# A nanobody against the ribonuclease P protein component

Target, the ribonuclease P protein component from Lentisphaerota: MGRDPVQFGKATLKKEEKLCLHSEFDYVRCSGREFPGRLMLMVVAESPNPSGGIPRFGVICSRRFSGKAVIRNRARRLIKESFRLIKNNIRPCNVLFITRKALLGKKLLDVQKEMMYLLAKANFWIKND

Starting nanobody: QVQLQESGGGLVQAGGSLRLSCAASRSLSGFFEMNWYRQPPGMQRELVATIWLRGTIEYADSVKGRFTISRDRARNTVYLQMNSLKPEDTGVYYCNAAEYDVVGDKDDEYWGQGTQVTVSS

Modelled complex:
């Protein structure tokens, strides 16, 4: 019953697609809707850009997830790569992903499937026509 | 530094109720999540309930329908209302809070000292 990950064309991740400033993270923290998944919590807000903008993301991977930096960095890369592969099917938004313990040891497909599920549940997933 | 102080534990008969409180030494708005854990005798600490910053709530399956987590932001306090208590709910209950910061260096987890809950048959 599962779907394979979807990738459309070249999915290079651009600098403007990452949330970088405290104010940008605070916007999502204060305005977003929370969608807890097994592997991650997703917090998503409408884009503050009046012209629609693009989907933009941030990752929070704390020492609560793992005390080892190499493990935290792998988890961040999995989230980043999952987003990169599916971003063309995401409505403009600002979204935060917070890693949860169950993500430890998971693979790209696992993370991507849940990310797609959460985005669909939040009505930010664009169906192909 | 954040201090968390639990209260409200005690001895209660099965079927009874208790309300636990966790007072934080500063505003709850700094915490992305606040949790109740419990440690049954001779067992590992386990998650009981979570309230996320925006108010989303999750419960362990074993307590759903019986326990309710809530908060009072004005008093910097999180509560755990425990109804229909069973002997297996016996343990030390801990309040836990986590701060997360993607661009800063704030990456801390805080624990209270715990409060004993004992449910007799």
């Amino acid at each position: 019953m599962g779907r394979d990950p979807v990738q459309f064309g070249k999915a290079t991740l651009k600098k403007e697609e990452k949330l970088c400033l405290h104010s940008e993270f605070d916007y999502v923290r204060c305005s977003g809707r929370e969608f807890p998944g097994r592997l991650m919590l997703m917090v998503v807000a409408e884009s503050p850009n009046p012209s629609g903008g693009i989907p933009r993301f941030g990752v929070i991977c704390s020492r609560r997830f793992s005390g080892k930096a190499v493990i935290r960095n792998r988890a961040r890369r999995l989230i980043k790569e999952s987003f990169r592969l599916i971003k063309n099917n995401i409505r403009p938004c600002n979204v935060l992903f917070i890693t949860r313990k169950a993500l430890l040891g998971k693979k790209l497909l696992d993370v991507q499937k849940e990310m797609m599920y959460l985005l669909a549940k939040a009505n930010f997933w664009i169906k192909n026509d | 530094q954040v201090q968390l102080q639990e209260s409200g534990g005690g001895l209660v008969q099965a079927g009874g109720s208790l309300r636990l409180s966790c007072a934080a030494s500063r505003s709850l708005s700094g915490f992305f999540e606040m949790n109740w854990y419990r440690q049954p005798p001779g067992m590992q600490r386990e998650l009981v309930a979570t309230i996320w910053l925006r108010g989303t709530i999750e419960y362990a399956d074993s307590v759903k329908g019986r326990f309710t987590i809530s908060r009072d932001r004005a008093r910097n306090t999180v509560y755990l209302q425990m109804n229909s208590l069973k002997p297996e709910d016996t343990g030390v209950y801990y309040c836990n809070a986590a701060e997360y910061d993607v661009v800063g260096d704030k990456d801390d987890e805080y624990w209270g000292q715990g409060t004993q809950v004992t449910v007799s048959s």

The site spans target helix residues H22, F25, R29 and C30, strand residues E34, P36, L41, V43, I60 and I98, and loop residues S62, R63, R64 and R100. Numbering runs sequentially along each chain, with no antibody scheme. All structures and binding outcomes here are computed, not measured. Each step modifies the parent, the best design so far.

## CDR2 and the helix end

Step 1 combines R54G and A98W. Binder R54 hydrogen-bonds to target C30, G32 and E34, while binder A98 grazes target R64. If both are applied, predicted binding goes down sharply. No reliable pose emerges, and neither substitution can be singled out.

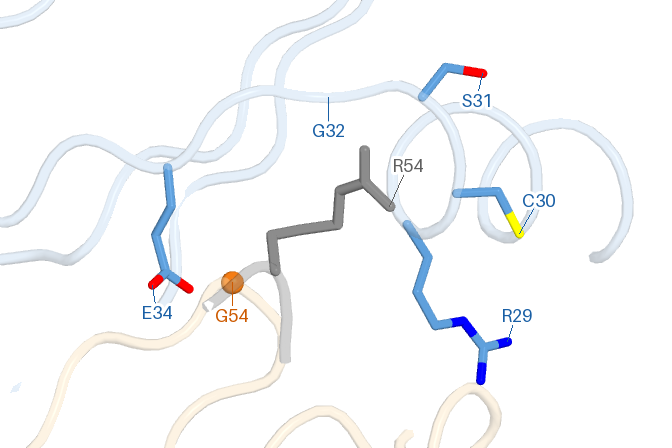
R54G beside target C30, G32 and E34, with the old side chain gray, the new one orange and target residues blue. Here and below, any dashes link polar atoms that lie close in one sampled model; the discussion ignores those that don't recur across predictions.

Step 2 pairs R54G with L53K. Binder L53 rests against target R29, and its backbone bonds to E34. Introduce this pair and the prediction is a decline in binding. The pose is uncertain, leaving the cause open.

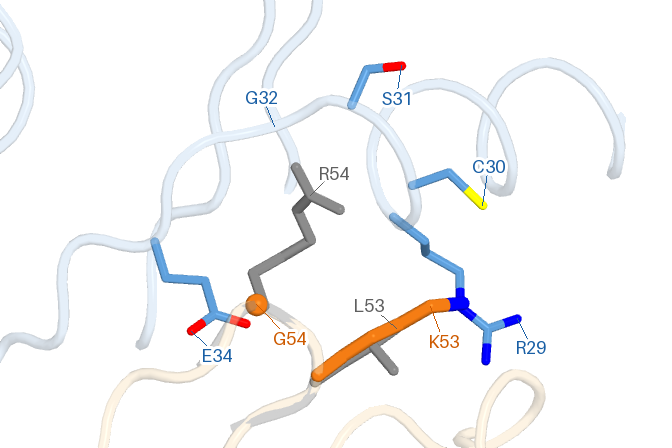
R54G and L53K near target R29, C30 and E34.

## The hydrophobic patch and its flanks

Step 3 makes F32I and D101E. Binder F32 lies against target R29, L41 and I98, while binder D101 brushes H22. The predicted outcome is a loss, without a dependable pose. Isoleucine may cover the patch less well than a ring, though D101E could also contribute.

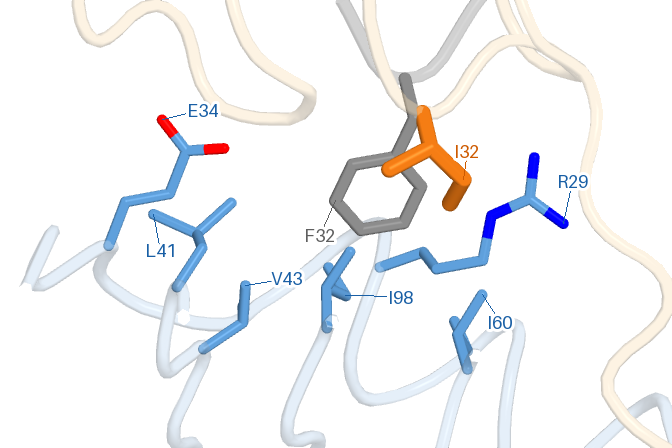
F32I with target R29, L41, I60 and I98.

Step 4 makes A98E and E109D. Binder A98 sits at the edge of target R64, with which binder E109 forms a salt bridge. Once both are made, the modelled interaction is badly undermined and the pose unresolved. The shorter aspartate may miss the arginine, or two acids may crowd each other.

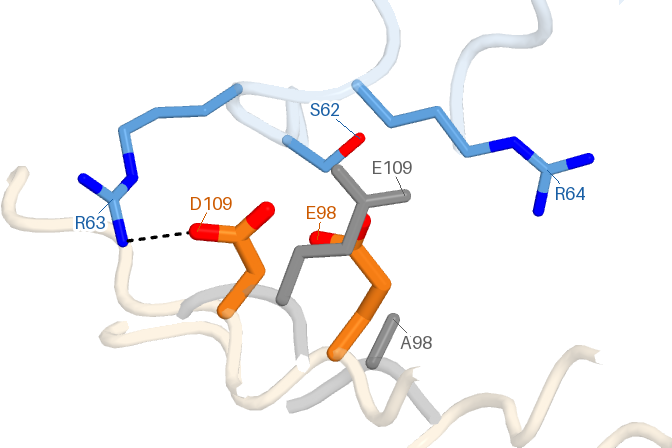
A98E and E109D beside target S62, R63 and R64.

Step 5 makes N35H and V103T. Binder N35 skims target R64, and binder V103 leans on target H22. The computed verdict is unfavorable. With no trustworthy pose, the contacts offer no explanation.

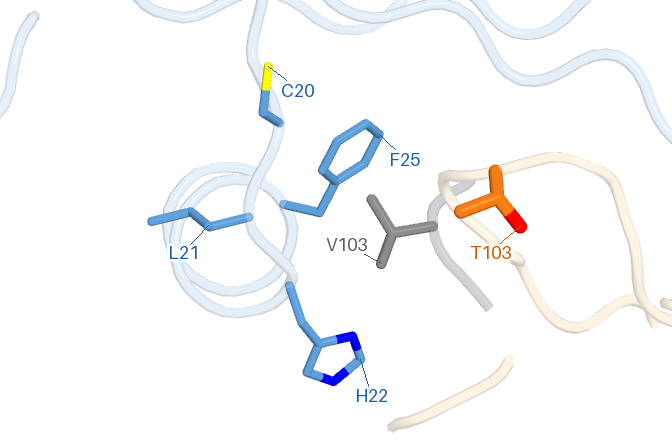
V103T near target H22 and F25.

## Along the target helix

Step 6 combines L53K and V103A, replacing the binder side chains that meet target R29 and H22, respectively. This design is predicted to bind more tightly and becomes the parent. Binder K53 keeps the backbone bond to target E34 but leaves R29, while A103 only grazes target R76. Binder Y100 gains a backbone hydrogen bond to R29, and R54 reaches target S31, although V102 and D107 each lose a contact. The loops may settle better, but neither substitution earns the credit alone.

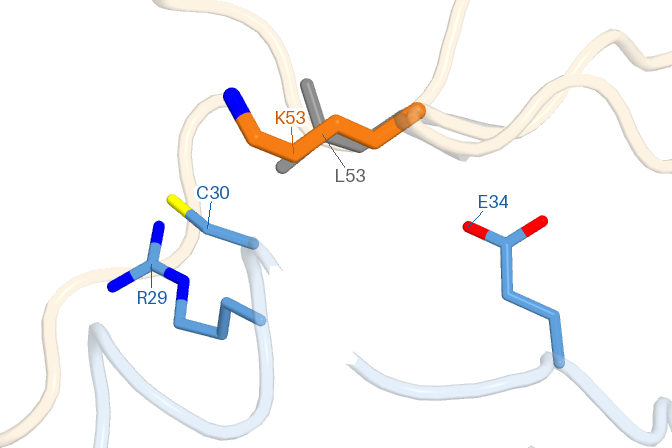
L53K beside target R29, C30 and E34.

Step 7 makes R54K and G104Y. Binder R54 engages target C30 through G32 and E34, and binder G104 lies loosely near target S62 and R63. If these are applied, expected binding falls steeply. No credible pose shows whether either new side chain fits.

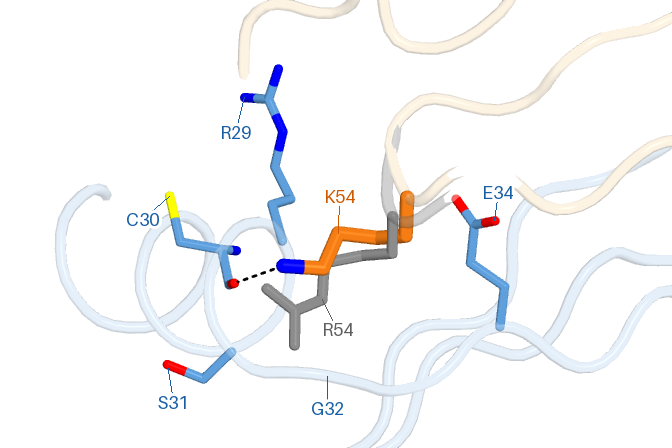
R54K near target C30, S31, G32 and E34.

Step 8 makes T56S and V102D. Binder T56 hydrogen-bonds to target E34 and touches P36, while binder V102 sits against H22 and F25. Introducing them brings a large predicted decline and an unsettled pose. Burying a charge against phenylalanine is plausibly costly, as is losing threonine's methyl group.

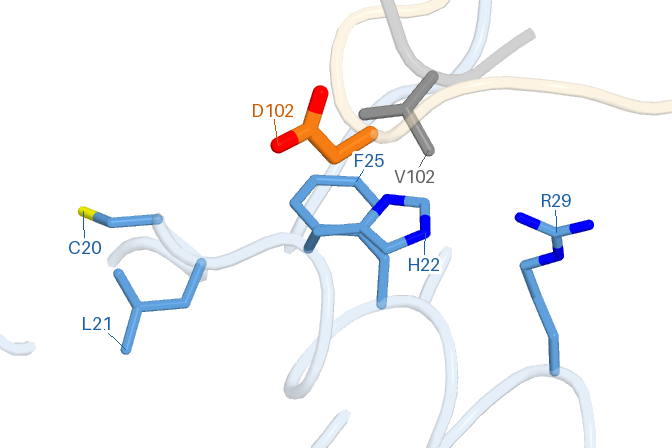
V102D beside target H22 and F25.

## CDR3 and the arginine loop

Step 9 makes D107E alone. In this parent, binder D107 only brushes target R63. The computed outcome is a heavy loss, with no convincing pose. Charge is unchanged, so the extra methylene probably suits the local geometry poorly, though that faint contact does not explain so large an effect.

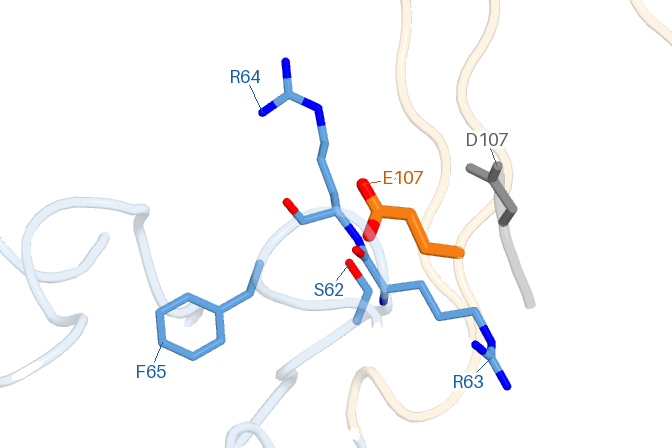
D107E, overlaid on the parent's pose, near target S62, R63 and R64.

Step 10 combines A98W and G104R. Binder A98 and G104 make only glancing contacts around the target's S62–R64 loop. Once both are made, the predicted interaction is greatly strengthened, and this design becomes the parent. Binder W98 packs against target R64 and I98, whereas R104 finds no lasting partner. Binder W52 gains target P36 and R100, and A103 meets H22, while binder Y37 and N96 lose their hydrogen bonds to R64.

A broad indole is a natural partner for arginine and may fill space that alanine leaves empty. However, A98W also appears in step 1, so its value may depend on its neighbors, including R104.

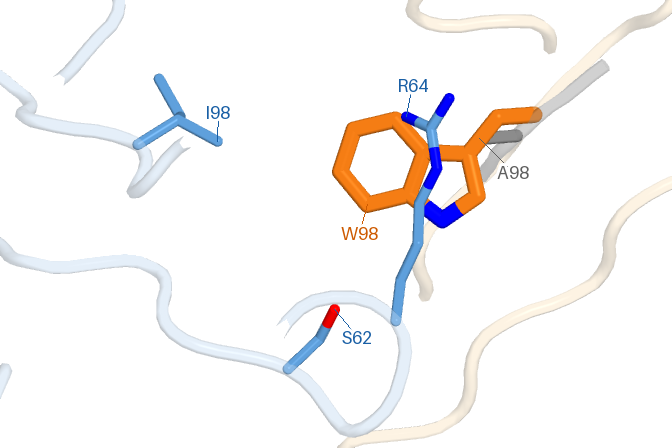
A98W with target S62, R64 and I98.

Step 11 makes E33N and D105L. Binder E33 forms a salt bridge with target R64, and binder D105 holds R63 through a salt bridge and a backbone bond. The predicted verdict is strongly unfavorable, and the pose is indeterminate. Removing two acids from this positively charged loop is the likely cause, though their shares are unknown.

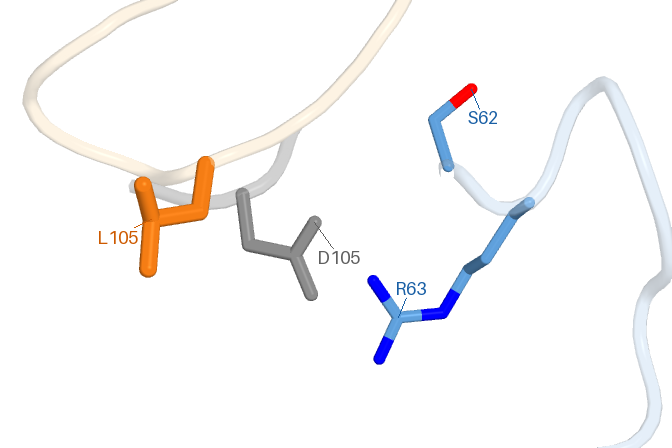
D105L, overlaid on the parent's pose, beside target S62 and R63.

## The CDR2 turn and its neighbors

Step 12 makes R54G alone. Binder R54 still bonds to the backbone of target C30 and G32 and touches S31 and E34. The variant is predicted to bind more tightly and becomes the parent. G54 retains the backbone bond to target E34, and binder E99 gains a salt bridge with target R29. Binder W52, K53 and W98 lose contact with target R100, R29 and I98, respectively.

Glycine may relax the turn, making arginine's contacts dispensable. Since R54G also features in steps 1 and 2, the benefit seems to depend on the surrounding sequence.

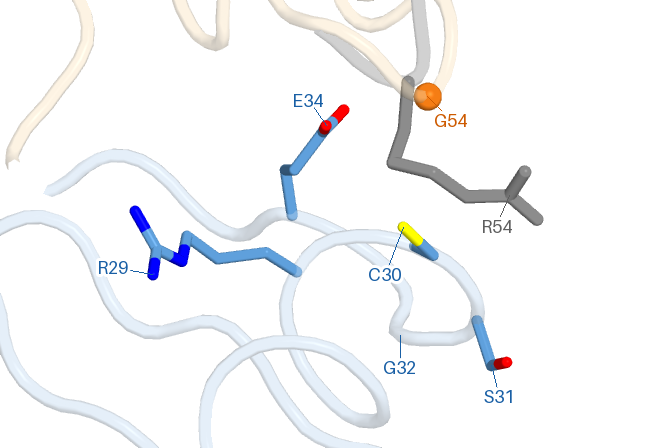
R54G beside target C30, G32 and E34.

Step 13 makes G55L and E99L. Binder G55 skims target E34, and binder E99 pairs with target R29. If both are applied, modelled binding drops sharply. L55 adds no real contact, L99 has no steady partner, and the pose shifts. Binder F31 moves onto target R29, I60 and L96 as F32 leaves its patch. The lost salt bridge, a stiffer turn, or both may be responsible.

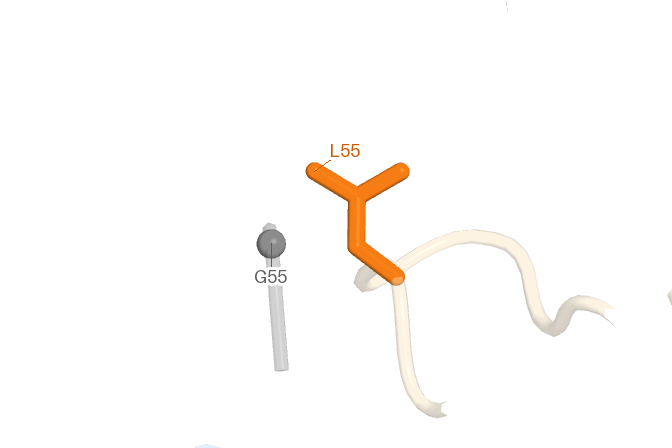
G55L, with no target residue near enough to draw.

Step 14 makes K53Y and D107N. Binder K53 touches target C30, and binder D107 now hydrogen-bonds to target S62 and the backbone of R63 and R64. The pair brings a predicted decline in binding. Y53 contacts target R29 and C30, but N107 merely rests on S62. Binder F32 trades target L41 for I60 and L96, and W52 loses E34 and P36. Asparagine probably replaces aspartate poorly as an acceptor for backbone amides, although tyrosine may also displace its neighbors.

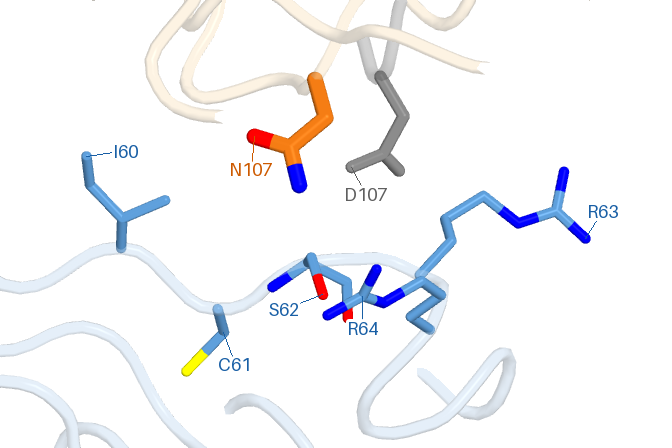
D107N beside target S62, R63 and R64.

Step 15 makes K53N alone, replacing the binder lysine beside target C30. The predicted outcome is a large loss. N53 hydrogen-bonds to the backbone of target R29, yet binder E99 and Y100 lose their bonds to that residue, and F32 again slips off target L41. The new bond apparently comes at the expense of a better arrangement.

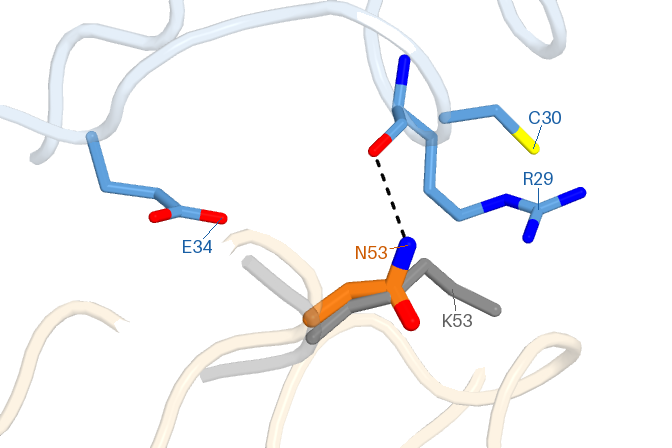
K53N near target R29, C30 and E34.

## What the site favors

The best design, from step 12, carries L53K, R54G, A98W, V103A and G104R. It is predicted to bind far better than the starting nanobody, with a confidently modelled interface.

Final nanobody: QVQLQESGGGLVQAGGSLRLSCAASRSLSGFFEMNWYRQPPGMQRELVATIWKGGTIEYADSVKGRFTISRDRARNTVYLQMNSLKPEDTGVYYCNAWEYDVARDKDDEYWGQGTQVTVSS

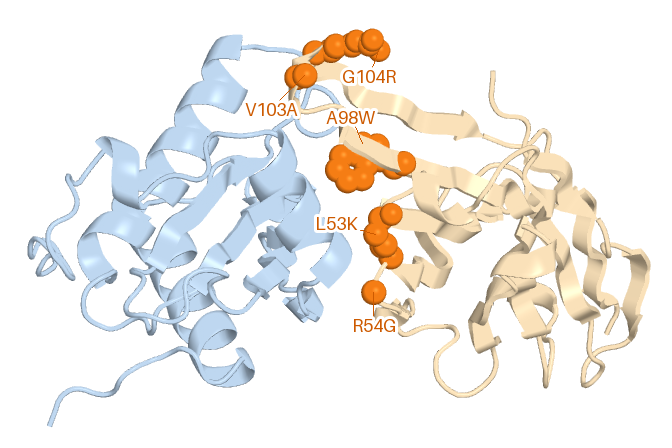
The final complex, with the target pale blue, the binder pale orange and the changed side chains as orange spheres.

The predictions favor an aromatic center bordered by acids. Binder F32 covers target L41 and I98, W52 covers P36 and L41, Y100 meets I60, and W98 lies against R64. Nonpolar V102 and small A103 face the target helix at H22. Among the binder's acids, E33 and E109 pair with target R64, D105 with R63, E99 with R29, and E58 with R100. D107 appears to need aspartate's short reach to engage the target's S62–R64 loop.

In CDR2, the models favor K53 and G54 on the final background, with G54 and T56 bonding to target E34. They argue against asparagine at binder position 53 and glutamate at 107. On the less certain evidence of paired substitutions, they also discourage neutralizing the acids, charging position 102, or dislodging F32. Substitutions are best judged in context, since both pairs that lower predicted binding in steps 1 and 2 are present in the best design.